Q: What is the target?

A: It is a helix-turn-helix domain-containing protein from Leuconostoc, or possibly one domain of it.

Q: Here is the target sequence: MSTYKVIDNEMARSLLIKRRQQSMTLADMAKETNVTRDILSQIERGKKQVVQARVFGSLATWLESEERS

And here is the starting binder, a nanobody: DVQLVESGGGLVQPGGSLRLSCAASGFTFSDYTMGWFRQAPGKEREFIGAITFKGRYTVYAVSEKGRFTISRDNSKNTLYLQMNSLRPEDTAVYYCAAARTESPTDIGESVDYWGQGTLVTVSS

The two are predicted to dock like this:
């Protein structure tokens, strides 16, 4: 059963910071997270906080994975 | 040898609390997403929740509605489940699971290791 989770401001900021630190485009991040570029853009801009649990889990895992070098 | 050993199960009264532990050995614990499942008699195994491999993020099944908290201590190779406001419907064998997955919501699709389970009985 699908559930919804909230991506708070701290998590959204962390996603943006990590993406930029790794010199990734939103398209690059979409490929790694299997979350659409549009959804990622909305999350980073604070326009979407409530997401399906699948989206939350994918982004949470991505935040914890090793950084690209 | 890989082992996942659950402990902390037992008999508890309705409204009570119980903390389960899952001790891991034989693999690099901090590389694995960890999850809790349960199976009541005559029912299919049910997902409870999962925690990311560094422990910063958790997801839970809707049915637990905030009564359960998952945490992990990677320095002790241990996964925890805090269960509060227990009900007779929570009576089940509780299993920990480990998977190298990119998402805690997908853990049940590719579990690498299962524990043997610990019985929780909620009864007056």
């Amino acid at each position: 059963m699908s559930t919804y989770k909230v991506i708070d401001n701290e998590m959204a900021r962390s996603l943006l910071i990590k993406r930029r630190q790794q010199s990734m485009t939103l398209a690059d991040m979409a490929k790694e997270t299997n979350v659409t570029r549009d959804i990622l853009s909305q999350i980073e801009r604070g326009k979407k906080q409530v997401v399906q649990a699948r989206v939350f889990g994918s982004l949470a895992t991505w935040l914890e994975s090793e950084e690209r070098s | 040898d890989v082992q996942l050993v659950e402990s902390g199960g037992g008999l508890v009264q309705p409204g009570g609390s119980l903390r389960l532990s899952c001790a891991a050995s034989g693999f690099t614990f901090s590389d694995y997403t960890m999850g809790w499942f349960r199976q009541a008699p005559g029912k299919e195994r049910e997902f409870i929740g999962a925690i990311t491999f560094k422990g910063r993020y958790t997801v839970y099944a809707v049915s637990e509605k905030g009564r359960f908290t998952i945490s992990r201590d990677n320095s002790k190779n241990t996964l925890y489940l805090q269960m509060n406001s227990l009900r007779p419907e929570d009576t089940a064998v509780y299993y920990c699971a480990a998977a190298r997955t990119e998402s805690p919501t997908d853990i049940g699709e590719s579990v690498d290791y299962w524990g043997q389970g610990t019985l929780v009985t909620v009864s007056s």

Where do they meet?

A: Numbering each chain sequentially, the site is mainly the target's helical stretch from Ala53 to Glu64, plus residues near its N-terminus. The binder's CDR2 loop gathers around target Glu64, while CDR3 lies along the helix. All structures and binding outcomes here are computed, not measured. Each variant is compared with the parent, the best design so far.

Q: Does changing binder Tyr57 to Leu do anything to binding?

A: Yes, it is predicted to weaken it. Tyr57, in CDR2, rests against target Met11, Phe56, Ala60, Leu63 and Glu64. Leucine gives no reliable pose, suggesting that hydrophobicity alone cannot replace the broad ring on this largely nonpolar patch.

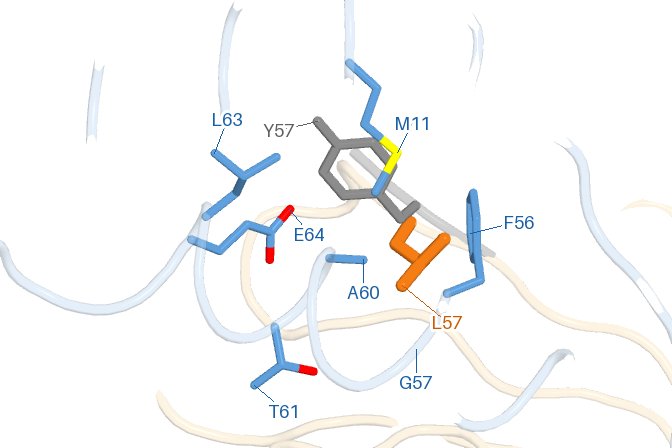
Tyr57 to Leu, laid onto the parent's pose, with the old side chain gray, the new one orange and target residues including Met11 and Phe56 blue. Each close-up shows one of several predicted models, with close polar atoms joined by dashes; the discussion ignores those that don't recur across predictions.

Q: Is Phe53 to Thr a gain, a loss or neutral?

A: A predicted loss. This CDR2 phenylalanine touches target Glu64 and hydrogen-bonds to it through the backbone. Threonine could offer the same backbone bond, yet the binder is no longer confidently placed, so the ring probably matters.

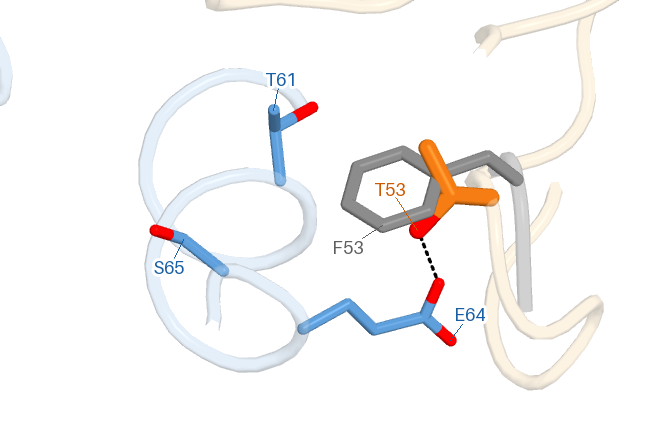
Phe53 to Thr beside target Thr61, Glu64 and Ser65.

Q: Would Thr52 to Leu strengthen the grip?

A: No, the modelled grip weakens. Thr52, in CDR2, sits against target Ala60 and Glu64 and hydrogen-bonds to the latter. Leucine adds bulk and lacks a hydroxyl, and either could explain why no clear pose emerges.

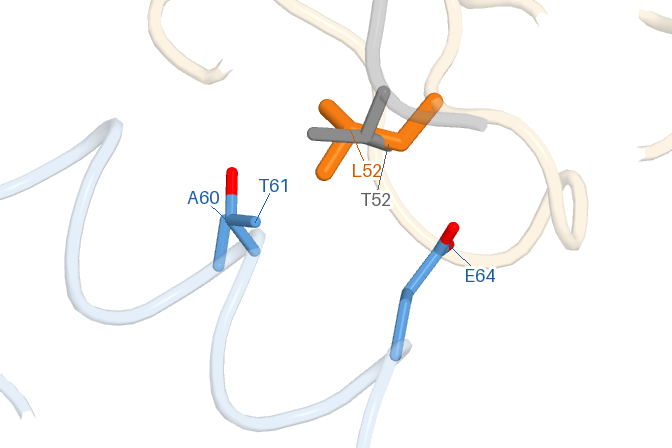
Thr52 to Leu near target Ala60, Thr61 and Glu64.

Q: Which binds more strongly, Tyr57 to Gln or the parent?

A: The parent, by prediction. The variant has no dependable pose, and flexible, polar glutamine is probably a poor cover for target Met11, Phe56 and Leu63.

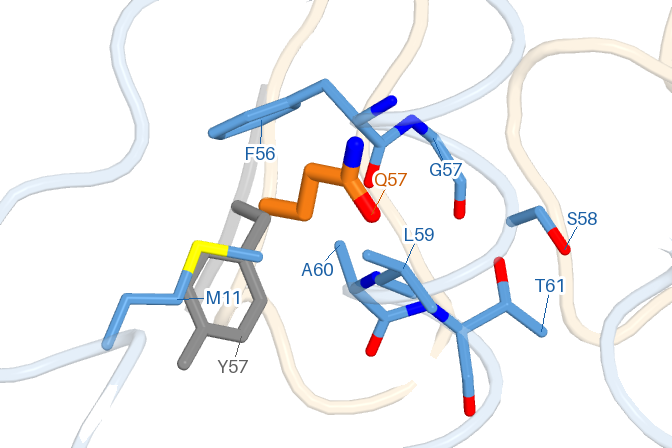
Tyr57 to Gln on the parent's pose, with target Met11, Phe56 and Ala60.

Q: Does Tyr57 to Thr affect binding at all?

A: Yes, predicted binding falls, and the docking becomes uncertain. Threonine seems too short to span the patch that tyrosine covers.

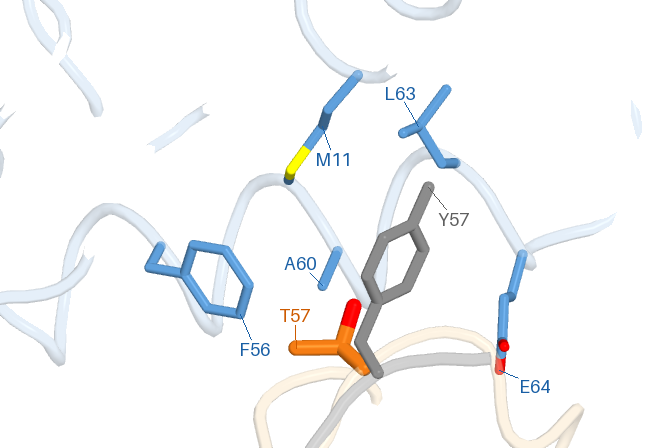
Tyr57 to Thr on the parent's pose, with target Met11, Phe56 and Leu63.

Q: How would you label Thr52 to Val?

A: As a computed loss, with no settled pose. Valine nearly matches threonine's shape, which points to the hydroxyl and its bond to target Glu64 as the likely need here.

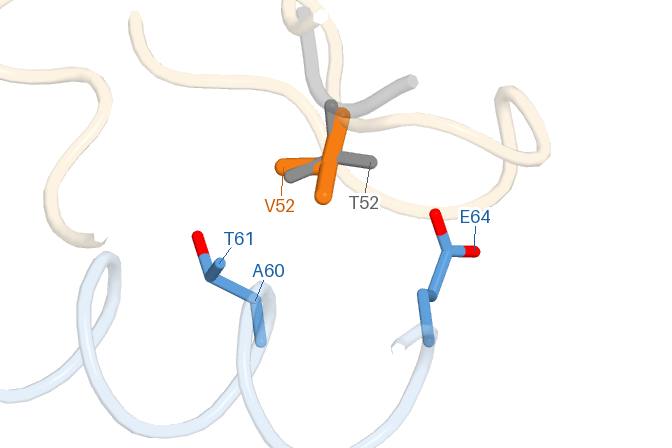
Thr52 to Val near target Ala60, Thr61 and Glu64.

Q: Would Thr105 to Ile tighten binding?

A: No, predicted binding stays roughly where it is. Either side chain at this CDR3 position lies against target Ala53 and Arg54. Binder Ser103 gains a hydrogen bond to the backbone of target Arg54 without evident benefit, and the parent keeps Thr105.

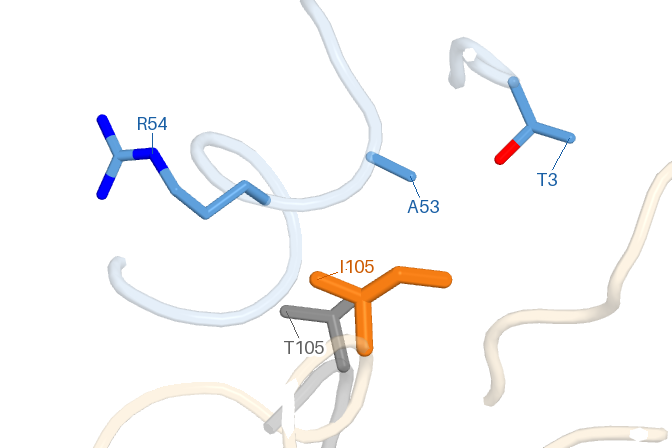
Thr105 to Ile beside target Ala53 and Arg54.

Q: How does Arg56 to His rank against the parent?

A: The variant appears stronger in the prediction. Arginine at this CDR2 position offers target Glu64 only a backbone hydrogen bond. Histidine keeps that and adds a side-chain bond and packing, perhaps because its compact ring holds a donor at a suitable distance. Binder Val59 also meets target Met1, and binder Tyr60 pairs backbones with target Ser2. His56 is carried forward.

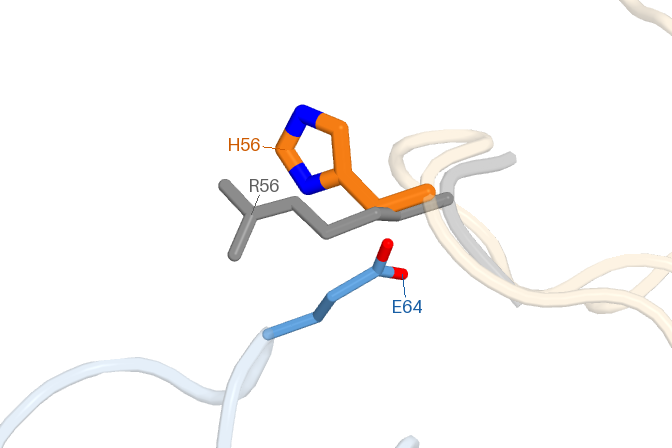
Arg56 to His beside target Glu64.

Q: Does Glu102 to Tyr make any difference?

A: Yes, it weakens modelled binding. Glu102, in CDR3, makes a backbone hydrogen bond to target Thr61, whereas tyrosine leans on target Thr61 and Ser65. Some packing appears elsewhere, but binder Lys54 loses its bond to the backbone of target Glu64, and binder Val59 leaves target Met1 and Phe56. The larger residue may unsettle CDR2.

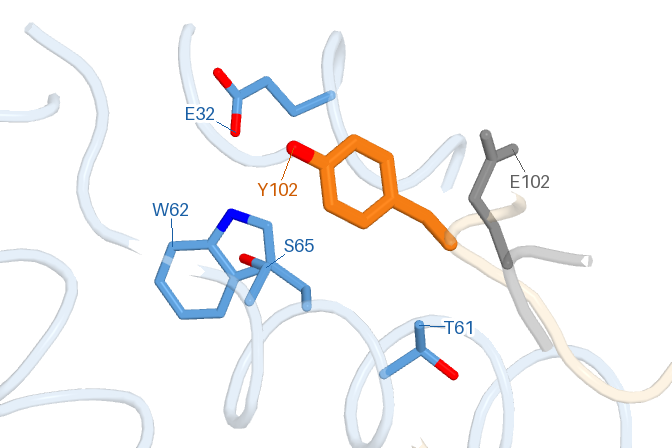
Glu102 to Tyr near target Thr61, Trp62 and Ser65.

Q: Gain, loss or neutral for Lys54 to Arg?

A: A large predicted loss. Binder Lys54, in CDR2, touches target Glu64, bonds to it through its own backbone and also bonds to the glutamate's backbone. Arginine preserves the charge but yields no credible pose, so its wider tip may fit badly.

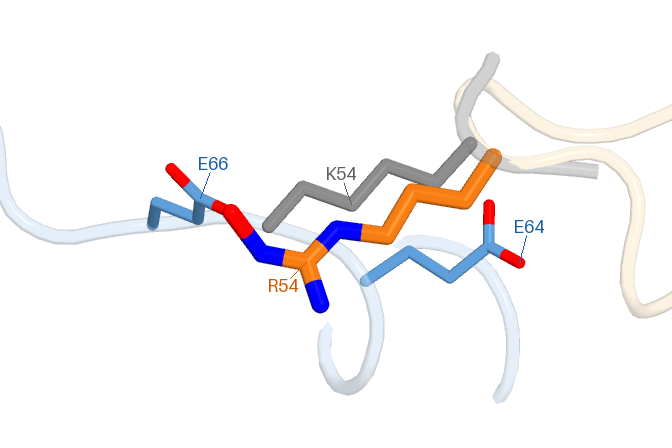
Lys54 to Arg near target Glu64 and Glu66.

Q: Would Phe53 to Trp strengthen the hold?

A: Yes, it is expected to. Tryptophan keeps the packing and backbone bond with target Glu64, reaches target Thr61 and adds a hydrogen bond to the Glu64 backbone, plausibly from its ring NH. That apparently outweighs lost binder contacts with target Ser65, Ala60 and Met1. Trp53 joins His56 in the parent.

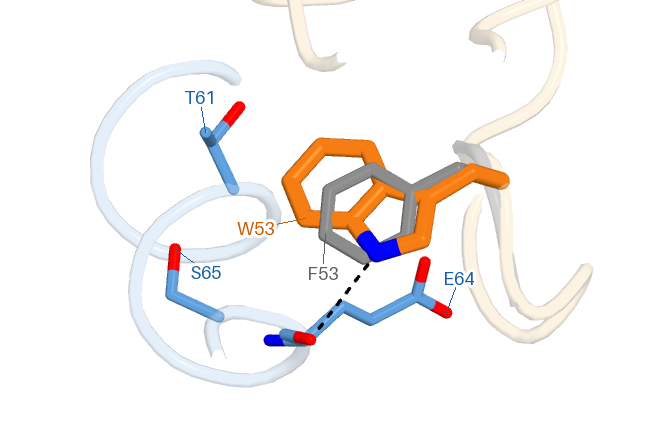
Phe53 to Trp beside target Thr61, Glu64 and Ser65.

Q: Which is stronger, His56 to Lys or this parent?

A: The parent, by a wide predicted margin. Histidine makes two hydrogen bonds to target Glu64, while lysine leaves the complex poorly defined. Since arginine also trails histidine, geometry seems to count for more than positive charge.

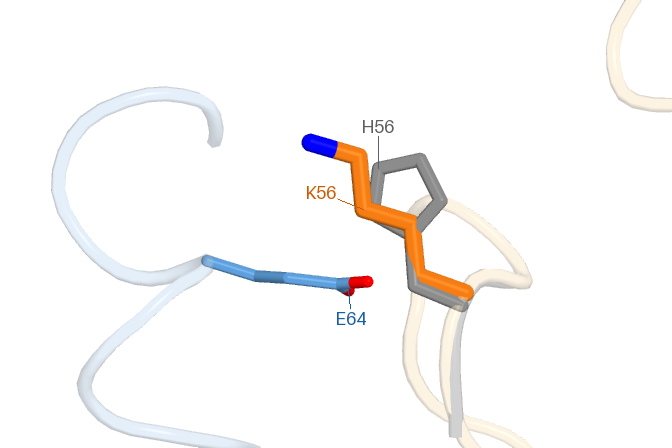
His56 to Lys beside target Glu64.

Q: Does Glu102 to Asp change anything?

A: Yes, computed binding drops sharply, with no trustworthy pose. Glu102 only grazes target Thr61 in this parent, so the contacts do not explain the result.

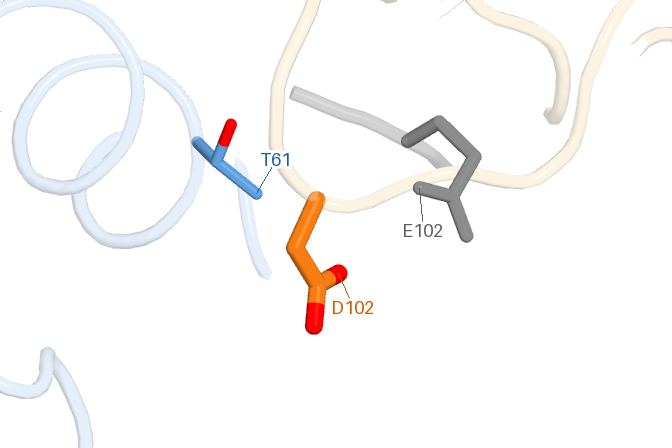
Glu102 to Asp on the parent's pose, with target Thr61.

Q: What label fits Thr105 to Lys?

A: A heavy loss in the prediction. Thr105 now rests on target Ala53, and with lysine the binder finds no convincing placement. As isoleucine is tolerated in an earlier parent, the trouble may be a long, positive side chain near target Arg54.

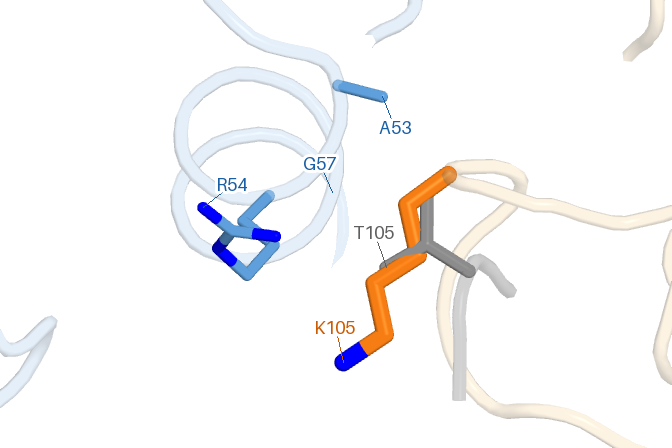
Thr105 to Lys near target Ala53, Arg54 and Gly57.

Q: Would Tyr57 to His improve the grip?

A: No, the predicted grip is far weaker and the pose uncertain. Histidine is aromatic, but probably too small and polar for the surface around target Met11, Phe56 and Leu63.

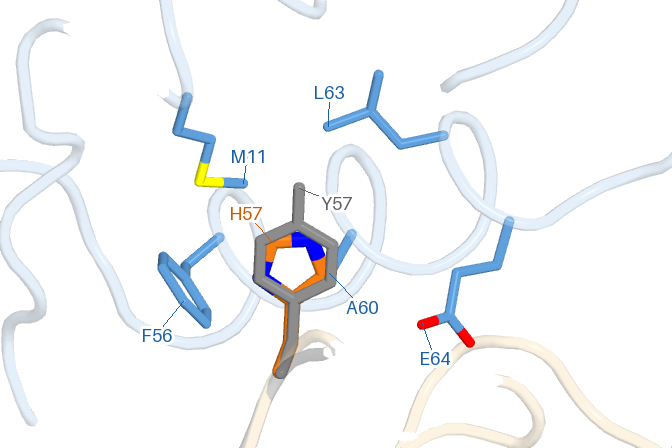
Tyr57 to His on the parent's pose, with target Met11, Phe56 and Leu63.

Q: Where does Trp53 to Pro rank against the parent?

A: Far below it in predicted binding, with no reliable pose. Proline removes both the indole and the backbone NH, the likely donors to target Glu64, and may also bend the loop.

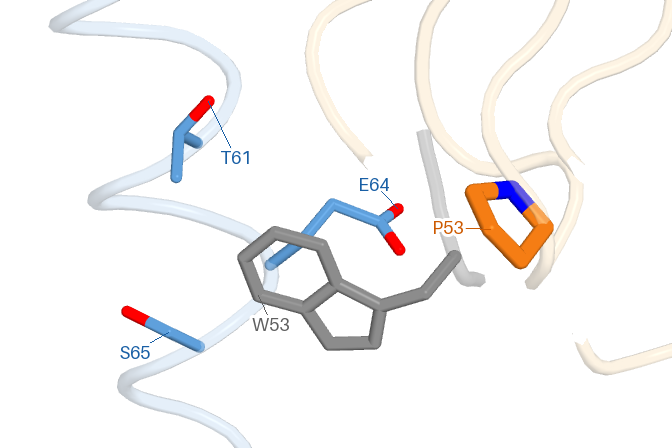
Trp53 to Pro beside target Thr61, Glu64 and Ser65.

Q: Does Thr101 to Arg do anything to binding?

A: Yes, it strengthens predicted binding. Thr101, in CDR3, has no consistent target contact, whereas arginine forms a salt bridge with target Glu66, in the loop beyond the helix. Its length and charge seem to suit that acidic edge. Arg101 is carried forward.

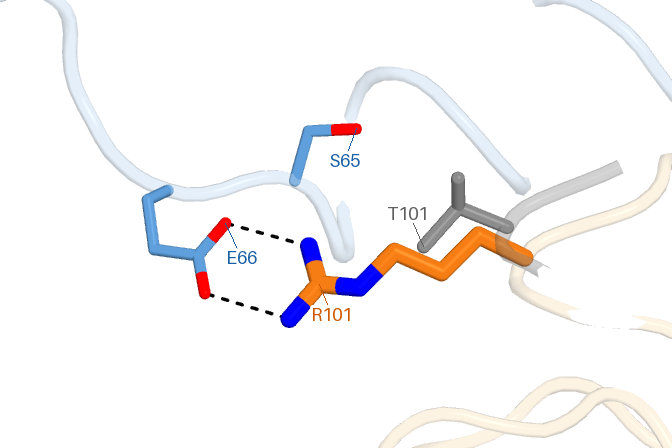
Thr101 to Arg near target Ser65 and Glu66.

Q: Is Gly55 to Tyr a gain, a loss or neutral?

A: A large modelled loss. Gly55 bonds through its backbone to target Glu64, and the variant has no clear pose. This CDR2 turn probably needs glycine's small size or backbone freedom.

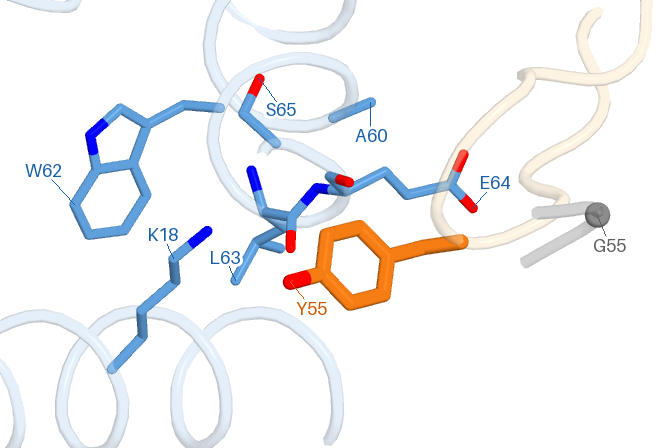
Gly55 to Tyr on the parent's pose, with target Leu63, Glu64 and Ser65.

Q: Would Trp53 to Leu strengthen binding?

A: No, predicted binding is much weaker. Leucine retains the packing and its own backbone bond with target Glu64, but loses target Thr61 and the bond to the Glu64 backbone. Binder Lys54 loses its matching bond, and binder Thr52 shifts its packing from target Glu64 to Ala60. The indole may therefore help position its neighbours too.

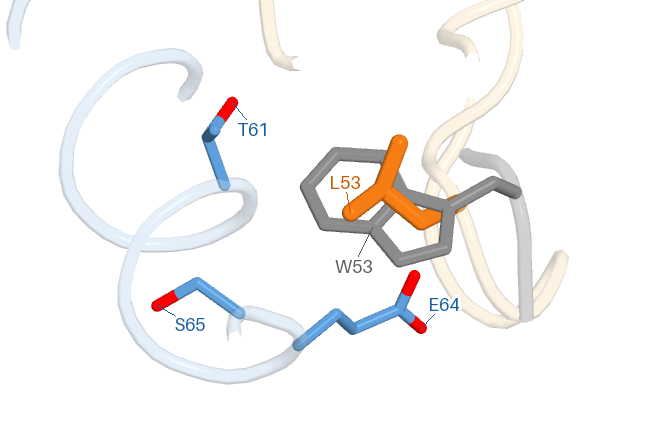
Trp53 to Leu beside target Thr61, Glu64 and Ser65.

Q: Which design ranks best overall?

A: The one with the substitutions Phe53 to Trp, Arg56 to His and Thr101 to Arg. Its predicted binding is far better than that of the starting design, with moderate confidence in the interface.

Its sequence is: DVQLVESGGGLVQPGGSLRLSCAASGFTFSDYTMGWFRQAPGKEREFIGAITWKGHYTVYAVSEKGRFTISRDNSKNTLYLQMNSLRPEDTAVYYCAAARRESPTDIGESVDYWGQGTLVTVSS

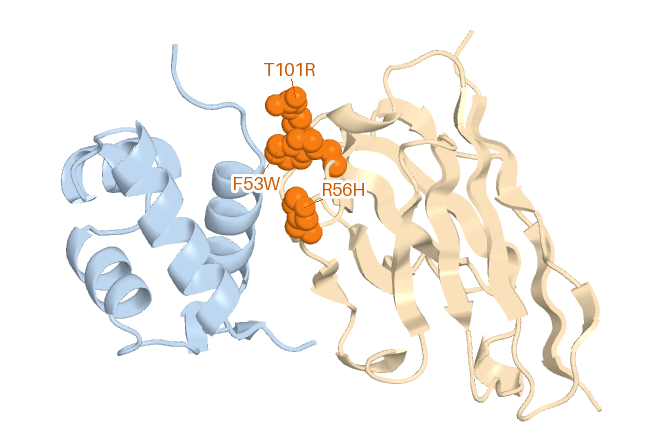
The whole final complex, with the target pale blue, the binder pale orange and side chains that differ from the start as orange spheres.

Q: What does this target want from a binder?

A: The predictions favor a CDR2 that surrounds target Glu64 with hydrogen bonds, using a small hydroxyl at Thr52, a large aromatic donor at Trp53, lysine at 54, glycine at 55 and a compact polar ring at His56. Beside these, they favor binder Tyr57 covering the nonpolar patch. In CDR3, they favor Arg101 reaching target Glu66, glutamate kept at 102, and threonine or isoleucine at 105.

They disfavor smaller side chains at binder positions 53 and 57, losing the hydroxyl at 52, bulk at 55, lysine at 56 or 105, and tyrosine at 102. Even swaps that preserve charge, arginine at 54 and aspartate at 102, carry a steep predicted cost.